Interviewer: A loop tryptophan stands out in this site on our target, a flavodoxin from Coriobacteriia.

The target sequence is: MKTLVAYFSHAGQNHVNGQIVELEHGNAEVLAGFAAKACGGDLFHIERAQLYPADYRECVKESVAELKSKARPELAADRDVSGYDRVIVVFPNWCGTMPMPVYTFLEGHDFAGKEVWPLCTHEGSGLGQIESHFAAACPGATIHAGLAIKGSEAPASADAVAAWLA

The starting nanobody is: EVQLVESGGGVVQPGGSLRLSCAASGFGDGIYDSYWYRQAAGIERELIARISYLGDTEYVDSVKGRFTISRDNSENTMYLQMNSLRAEDTGLYYCAKPEYVDLDFPGPLIWGQGTLVTVSS

Here is the predicted structure of the unmutated complex.
């Protein structure tokens, strides 16, 4: 089985455990690293062509505006998924769903016949309705039961990620 | 200042219907889940219905099929349509929303004052 680990992560100011903190590596990036190590998958960074604002509140405003307009922002790079049997998608839960760059990635490729495994970070929302959002964005894919990891616990979650992949 | 004001409560016979409204003011132009709770005398406040910003709805089993949550974002108003009311539905009904929007971290809930629903034979 050939696996791609595609991740979106926002470094810098993040809301973690009720406080705004500066992260050198976003929590989703940390989890993506654990997933790639556990399964031997290839890493791909889903990154918006223009970075989000560094200021946390400005990032929130821009992200909310993207959701409301159903934006599909341009990505800095793309990755062909046709050679992969499984795609693990790692991302923070933003506004009850995936960040809009993740939608750009998902809608830009054909996932029919593939397994898609959602791995999300959150600060209290869990998975919510994310599995159904993935099903809608990836017609014909098998959406695996997702894993939600609280962002503050991300650095300590290597074993949980490995167990989920087993 | 954020506020929620419920209305539409009243006295109704079993099998009847009521429509509750929840008017929101002072909330930013953000992403909000919205909730209806109810509280019968001597019982803890119970979540009964939720609607997400994206329109996903969830209900507790005791009201499923009888109650419908909806909203009108252009009027900042949420509704609870209550059909086939039973004596057990008697109580004080509250709407709630997070005080502020964060990407993934909801602020503390803001509550309305409640509207009384009495189902009596």
């Amino acid at each position: 089985m050939k696996t791609l680990v595609a991740y979106f992560s926002h470094a810098g100011q993040n809301h973690v455990n009720g406080q705004i903190v500066e992260l050198e590596h976003g929590n989703a990036e940390v989890l993506a690293g654990f997933a790639a190590k556990a399964c031997g998958g290839d890493l791909f960074h889903i990154e918006r062509a223009q970075l989000y604002p560094a200021d946390y509140r400005e990032c929130v405003k821009e992200s909310v505006a993207e959701l409301k307009s159903k934006a599909r922002p341009e990505l800095a790079a793309d990755r062909d998924v046709s050679g992969y049997d499984r795609v693990i998608v790692v991302f923070p839960n933003w506004c009850g769903t995936m960040p809009m760059p993740v939608y750009t990635f998902l809608e830009g490729h054909d996932f029919a016949g593939k397994e898609v495994w959602p791995l999300c970070t959150h600060e209290g929302s869990g998975l919510g309705q994310i599995e159904s959002h993935f099903a809608a964005a990836c017609p014909g894919a098998t959406i695996h039961a997702g894993l939600a990891i609280k962002g503050s616990e991300a650095p300590a979650s290597a074993d949980a990620v490995a167990a989920w992949l087993a | 200042e954020v506020q929620l004001v419920e209305s539409g409560g009243g006295v109704v016979q079993p099998g009847g219907s009521l429509r509750l409204s929840c008017a929101a003011s002072g909330f930013g132009d953000g992403i909000y889940d919205s909730y209806w709770y109810r509280q019968a005398a001597g019982i803890e406040r119970e979540l009964i219905a939720r609607i997400s910003y994206l329109g996903d709805t969830e209900y507790v089993d005791s009201v499923k099929g009888r109650f419908t949550i909806s909203r009108d974002n252009s009027e900042n108003t949420m509704y609870l349509q209550m059909n086939s009311l039973r004596a057990e539905d008697t109580g004080l009904y509250y709407c709630a929303k997070p005080e502020y929007v964060d990407l993934d971290f909801p602020g503390p809930l803001i509550w309305g004052q409640g509207t009384l629903v009495t189902v009596s034979s």

What are the comparisons based on?

Designer: Every structure and binding outcome here is computed rather than measured. Residues are numbered sequentially along each chain, which makes that tryptophan W94. Each step mutates the incumbent, the best design so far, and is compared with it.

Interviewer: What are L54Q, D102L and D104T together likely to do to binding?

Designer: Likely diminish it, so the starting design stays. In CDR2, L54 rests against target T97. In CDR3, D102 forms a salt bridge with target R57, and D104 hydrogen-bonds to target S125 and the E123 backbone. The variant has no reliable pose. Removing two carboxylates may be costly, but the mutations can't be judged separately.

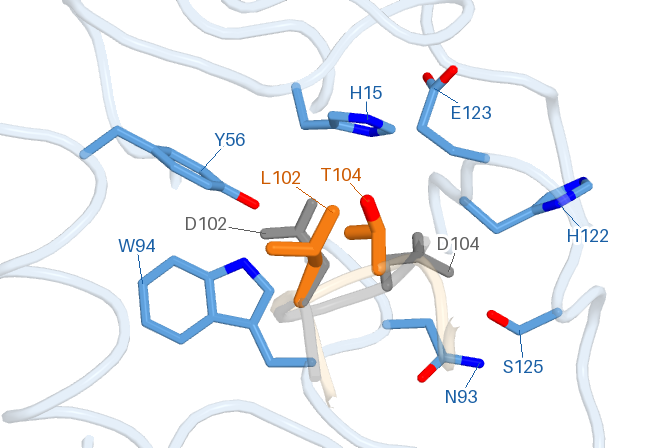
D104T and D102L near target H15, Y56, E123 and S125, with old side chains gray, new ones orange and target residues blue. The close-ups each come from a single predicted structure, whose polar contacts are dashed; the discussion ignores those that don't recur across predictions.

Interviewer: Is the D29W variant worth synthesizing if my goal is tighter binding?

Designer: No, it is predicted to bind worse. D29, in CDR1, makes a salt bridge and a backbone hydrogen bond with target K68. Tryptophan is bulky and can't pair with that charge, a plausible cause, though the variant's placement is uncertain.

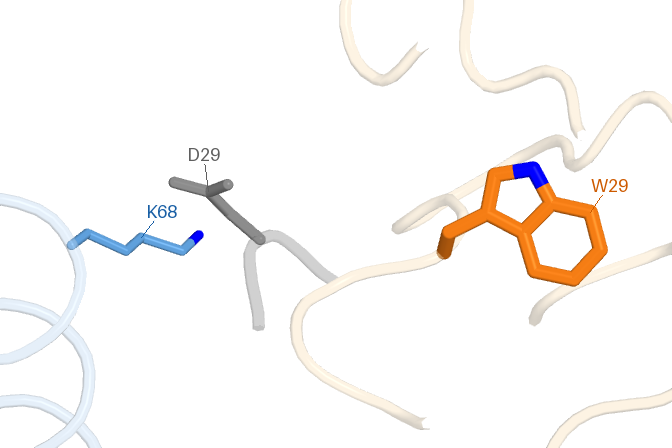
D29W laid onto the earlier design's pose, beside target K68.

Interviewer: Tell me whether F105Y raises, lowers or preserves binding.

Designer: It preserves predicted binding, and the incumbent stands. This CDR3 ring touches target H15 and G18 either way, although tyrosine loses the contact with target E123. The added hydroxyl finds no hydrogen-bond partner on the target.

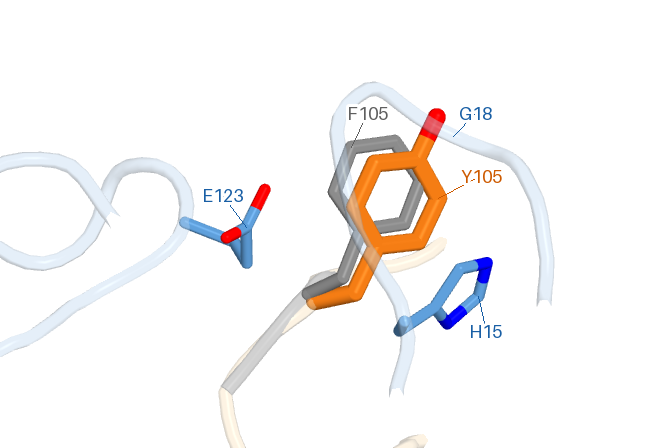
F105Y with target H15, G18 and E123.

Interviewer: What's L103F likely to do?

Designer: It is expected to enhance binding, and it joins the incumbent. L103, in CDR3, lies against target Y56, V60 and W94, with a backbone-to-backbone hydrogen bond to C95. Phenylalanine keeps all that and also reaches target C59 and S63, so the larger ring seems to fill this mostly nonpolar pocket more fully. Binder D104 gains hydrogen bonds to the target backbone at G124 and S125, while some contacts elsewhere go, including binder E58's bond to target Q129.

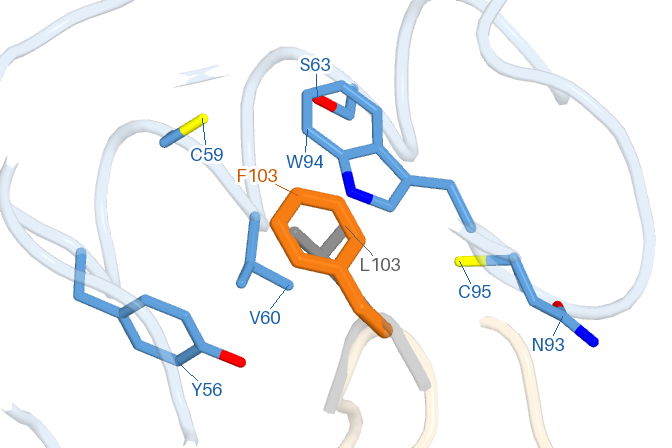
L103F among target Y56, C59, V60, S63, W94 and C95.

Interviewer: Is D102G worth making?

Designer: No, its predicted binding is far worse. In the incumbent, D102 hydrogen-bonds to target H15 and Y56. Glycine has no side chain to do that and may also loosen CDR3. No dependable pose emerges to separate those explanations.

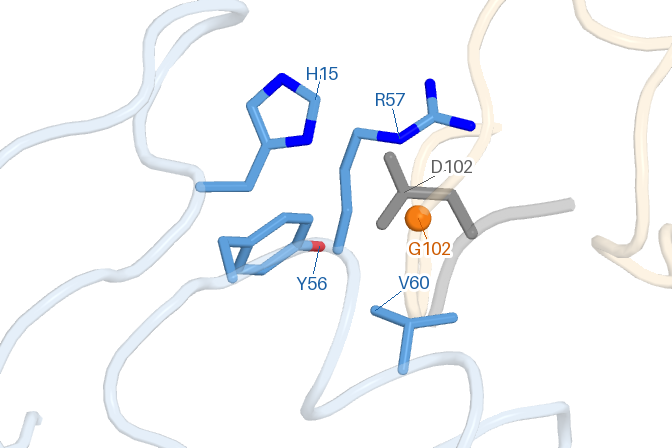
D102G with target H15, Y56, R57 and V60.

Interviewer: Does I31V raise, lower or preserve binding?

Designer: It raises it in the predictions, and is carried forward with L103F. In CDR1, isoleucine contacts target V64, L67 and K68. Valine, one carbon smaller, trades L67 for C95. Binder Y53 regains target L67, and binder D102 recovers its salt bridge with target R57. The smaller side chain may let the other loops settle better.

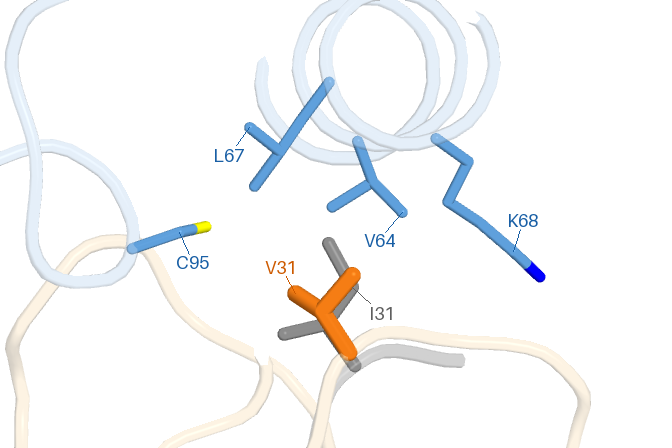
I31V with target V64, L67, K68 and C95.

Interviewer: On this incumbent, what's F105Y likely to do?

Designer: Likely nothing: computed binding is about the same, so phenylalanine stays. Both rings meet target H15 and G18, suggesting again that the hydroxyl adds little. Binder D102 loses its salt bridge to target R57 with no evident penalty.

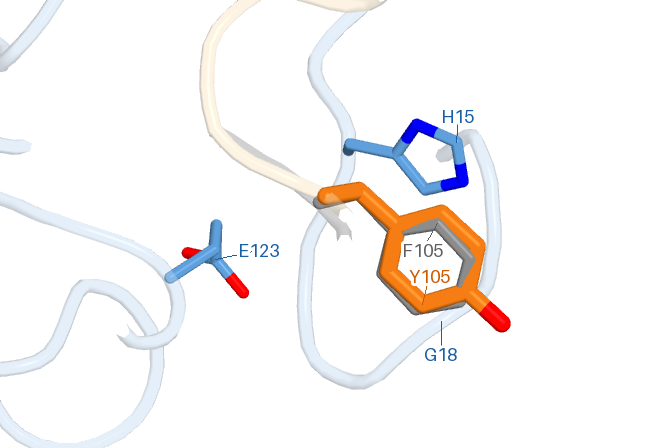
F105Y beside target H15, G18 and E123.

Interviewer: Is a variant with T57Q, D102S and F103Y worth synthesizing?

Designer: No, it is expected to bind far worse. T57, in CDR2, has no persistent target contact. Serine at 102 lacks aspartate's charge and reach, and tyrosine at 103 would bring a hydroxyl into the pocket by target C59 and V60. Either could hurt, but the variant can't be placed reliably and no single cause is isolated.

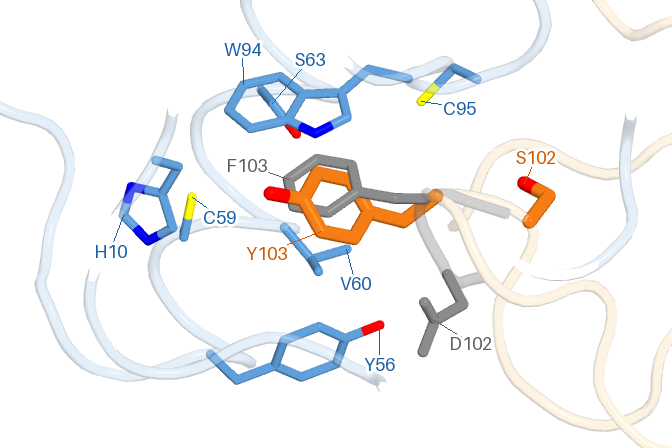
F103Y and D102S near target Y56, C59, V60, S63 and W94.

Interviewer: Do Y100W, D102G and F105T together raise, lower or preserve binding?

Designer: They lower modelled binding and are dropped. All lie in CDR3. Y100 only grazes target R57, whereas tryptophan hydrogen-bonds to target H15 and spreads over I20, Y56 and R57. But glycine gives up D102's polar bonds, and threonine loses F105's hold on target H15 and G18. Binder D29's salt bridge goes too. The losses appear to outweigh whatever tryptophan offers.

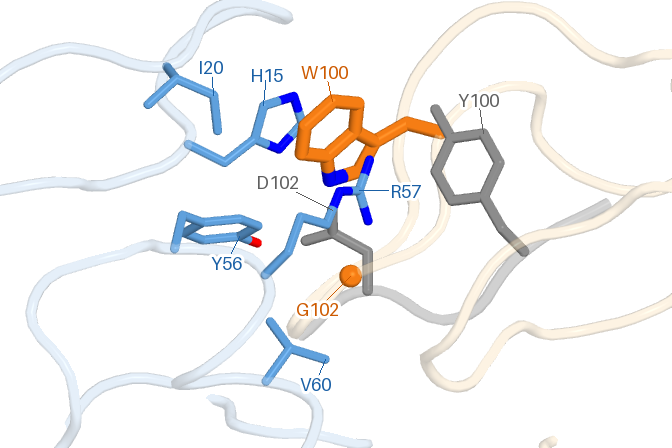
D102G and Y100W with target H15, I20, Y56, R57 and V60.

Interviewer: What's the likely effect of L109K?

Designer: Weaker predicted binding, so leucine stays. Neither residue at this CDR3 position keeps in contact with the target. Binder F105 loses touch with target H15, but the contacts don't really explain the result.

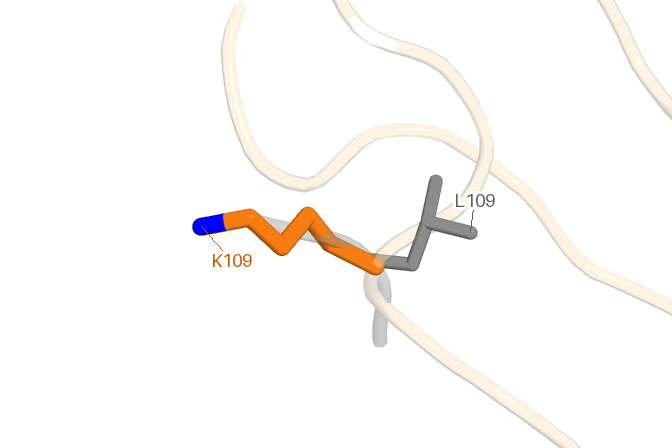
L109K, with no target residue close enough to be drawn.

Interviewer: Would Y53D be worth making for tighter binding?

Designer: No, the prediction is far worse. Y53, in CDR2, lays its ring against L67 and K68 on a target helix. Aspartate might seem a good partner for that lysine, but the variant has no convincing pose. I infer that this patch favors a broad surface covering the leucine and the lysine's hydrocarbon stem.

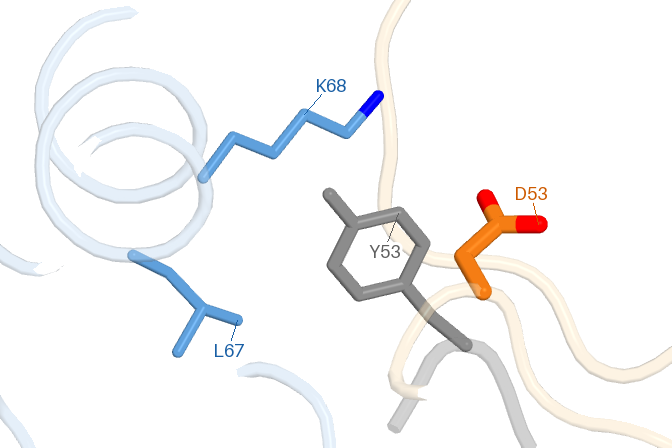
Y53D beside target L67 and K68.

Interviewer: With V31 now in place, does D102G raise, lower or preserve binding?

Designer: It lowers computed binding again. Glycine merely brushes target Y56, V60 and C95, where aspartate bonds to H15, Y56 and R57. Binder F103 gains a backbone hydrogen bond to target Y56, apparently too little to compensate.

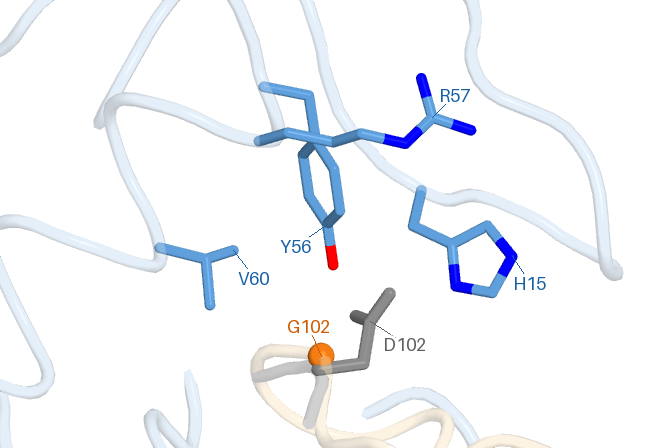
D102G near target H15, Y56, R57 and V60.

Interviewer: What's D102T likely to do?

Designer: Diminish predicted binding greatly, so aspartate stays. Threonine touches target H15 but reproduces neither the hydrogen bonds nor the salt bridge. Binder D29 and V31 also lose their contacts with target K68. Being small and polar seems insufficient here; the carboxylate itself probably matters.

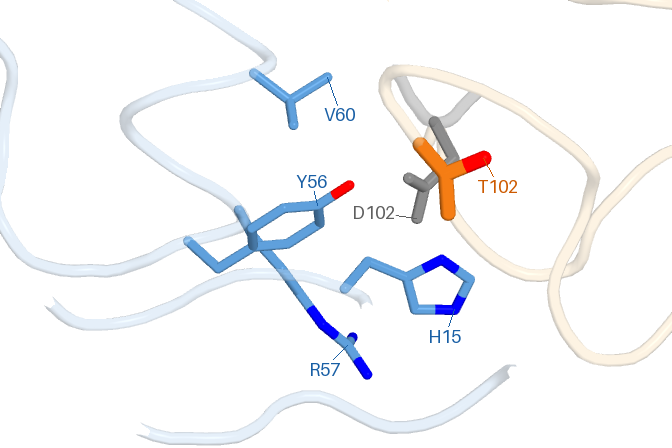
D102T with target H15, Y56, R57 and V60.

Interviewer: Is the combination of D29A, D102T and D104K worth synthesizing?

Designer: No, it is predicted to bind far worse. It removes the binder's salt-bridge partners for target K68 and R57, and puts lysine where D104 hydrogen-bonds to the backbone of target E123, G124 and S125. There is no trustworthy pose. D102T is very costly alone, so the other two mutations' share is unknown.

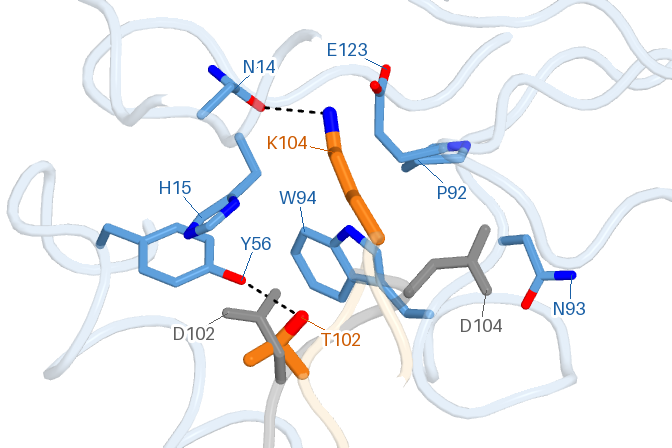
D104K and D102T near target H15, Y56, N93, W94 and E123.

Interviewer: Tell me whether D104E raises, lowers or preserves binding.

Designer: It lowers it in the predictions, and the incumbent holds. Glutamate keeps the charge but is one carbon longer. It shifts toward target P92 and H122, loses the bond to G124, and sits close to the negative charge of E123. Aspartate's shorter reach probably fits this target loop better.

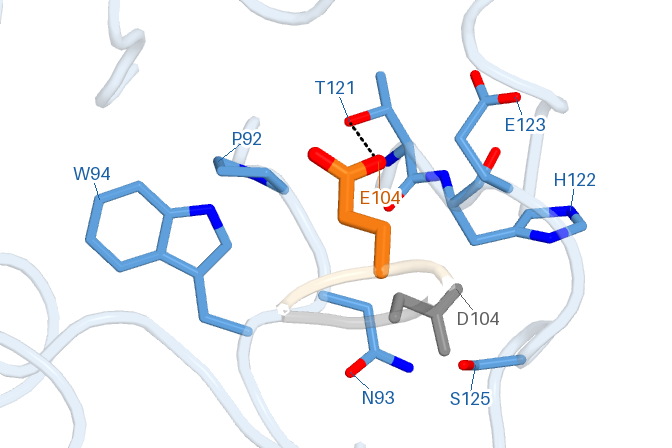
D104E with target P92, N93, H122, E123 and S125.

Interviewer: What are D56I, P98Q and F103L together likely to do?

Designer: Enhance predicted binding greatly, and all three are kept. In CDR2, D56 touches target Q129 and hydrogen-bonds to H133. Isoleucine instead rests against target S132 and H133, with a backbone hydrogen bond to Q129, and binder R50 now engages target G128 and Q129. Position 98, in CDR3, has no lasting contact before or after. Leucine, back at 103, retains target V60, S63, W94 and the C95 bond but gives up Y56 and C59. Binder V31 loses its earlier contacts too. Better seating of CDR2 may explain the gain, but no mutation can take the credit alone.

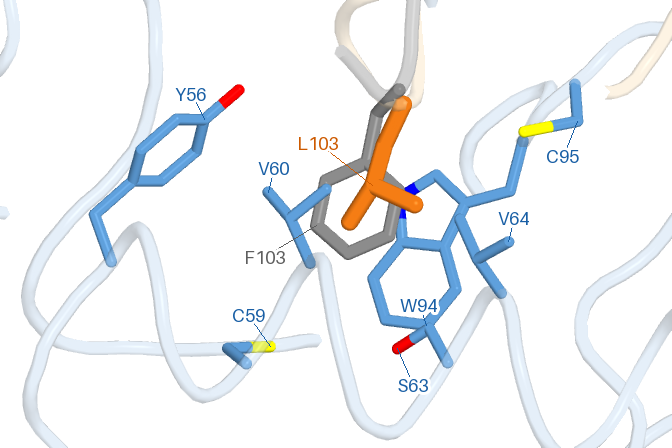
F103L among target Y56, C59, V60, S63, W94 and C95.

Interviewer: Which design comes out best overall?

Designer: That one, with far better predicted binding than the start. It carries I31V, D56I and P98Q, since position 103 has returned to leucine.

Its sequence is: EVQLVESGGGVVQPGGSLRLSCAASGFGDGVYDSYWYRQAAGIERELIARISYLGITEYVDSVKGRFTISRDNSENTMYLQMNSLRAEDTGLYYCAKQEYVDLDFPGPLIWGQGTLVTVSS

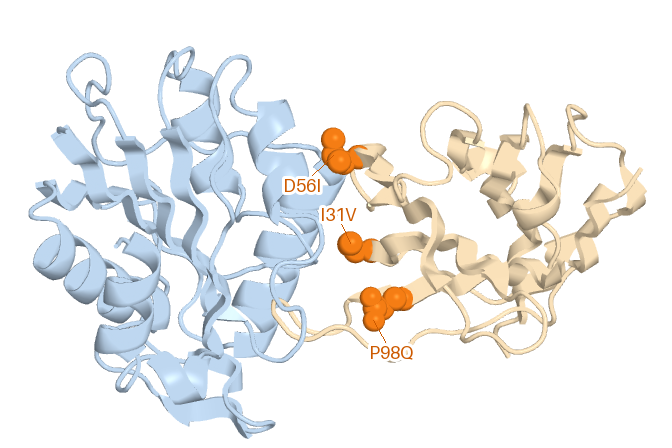
The whole final complex, target pale blue and binder pale orange, with side chains that differ from the start as orange spheres.

Interviewer: So what does this target want from a binder?

Designer: The predictions favor a hydrophobic side chain at binder 103, against target V60 and W94, with its backbone bonded to C95. Phenylalanine wins the only direct comparison, though the best design has leucine. They favor an aspartate on each side: binder D102 for target H15 and Y56, and binder D104 for the target loop from E123 to S125. Binder 105 accepts phenylalanine or tyrosine.

Along the target helix bearing L67 and K68, they favor an acid at binder 29, a compact valine at 31 and an aromatic ring at 53. Isoleucine at binder 56, against target S132 and H133, is supported only as part of a combination.

They argue against glycine or threonine at binder 102, a longer acid at 104, tryptophan at 29, aspartate at 53 and lysine at 109, even though that position makes no lasting contact with the target.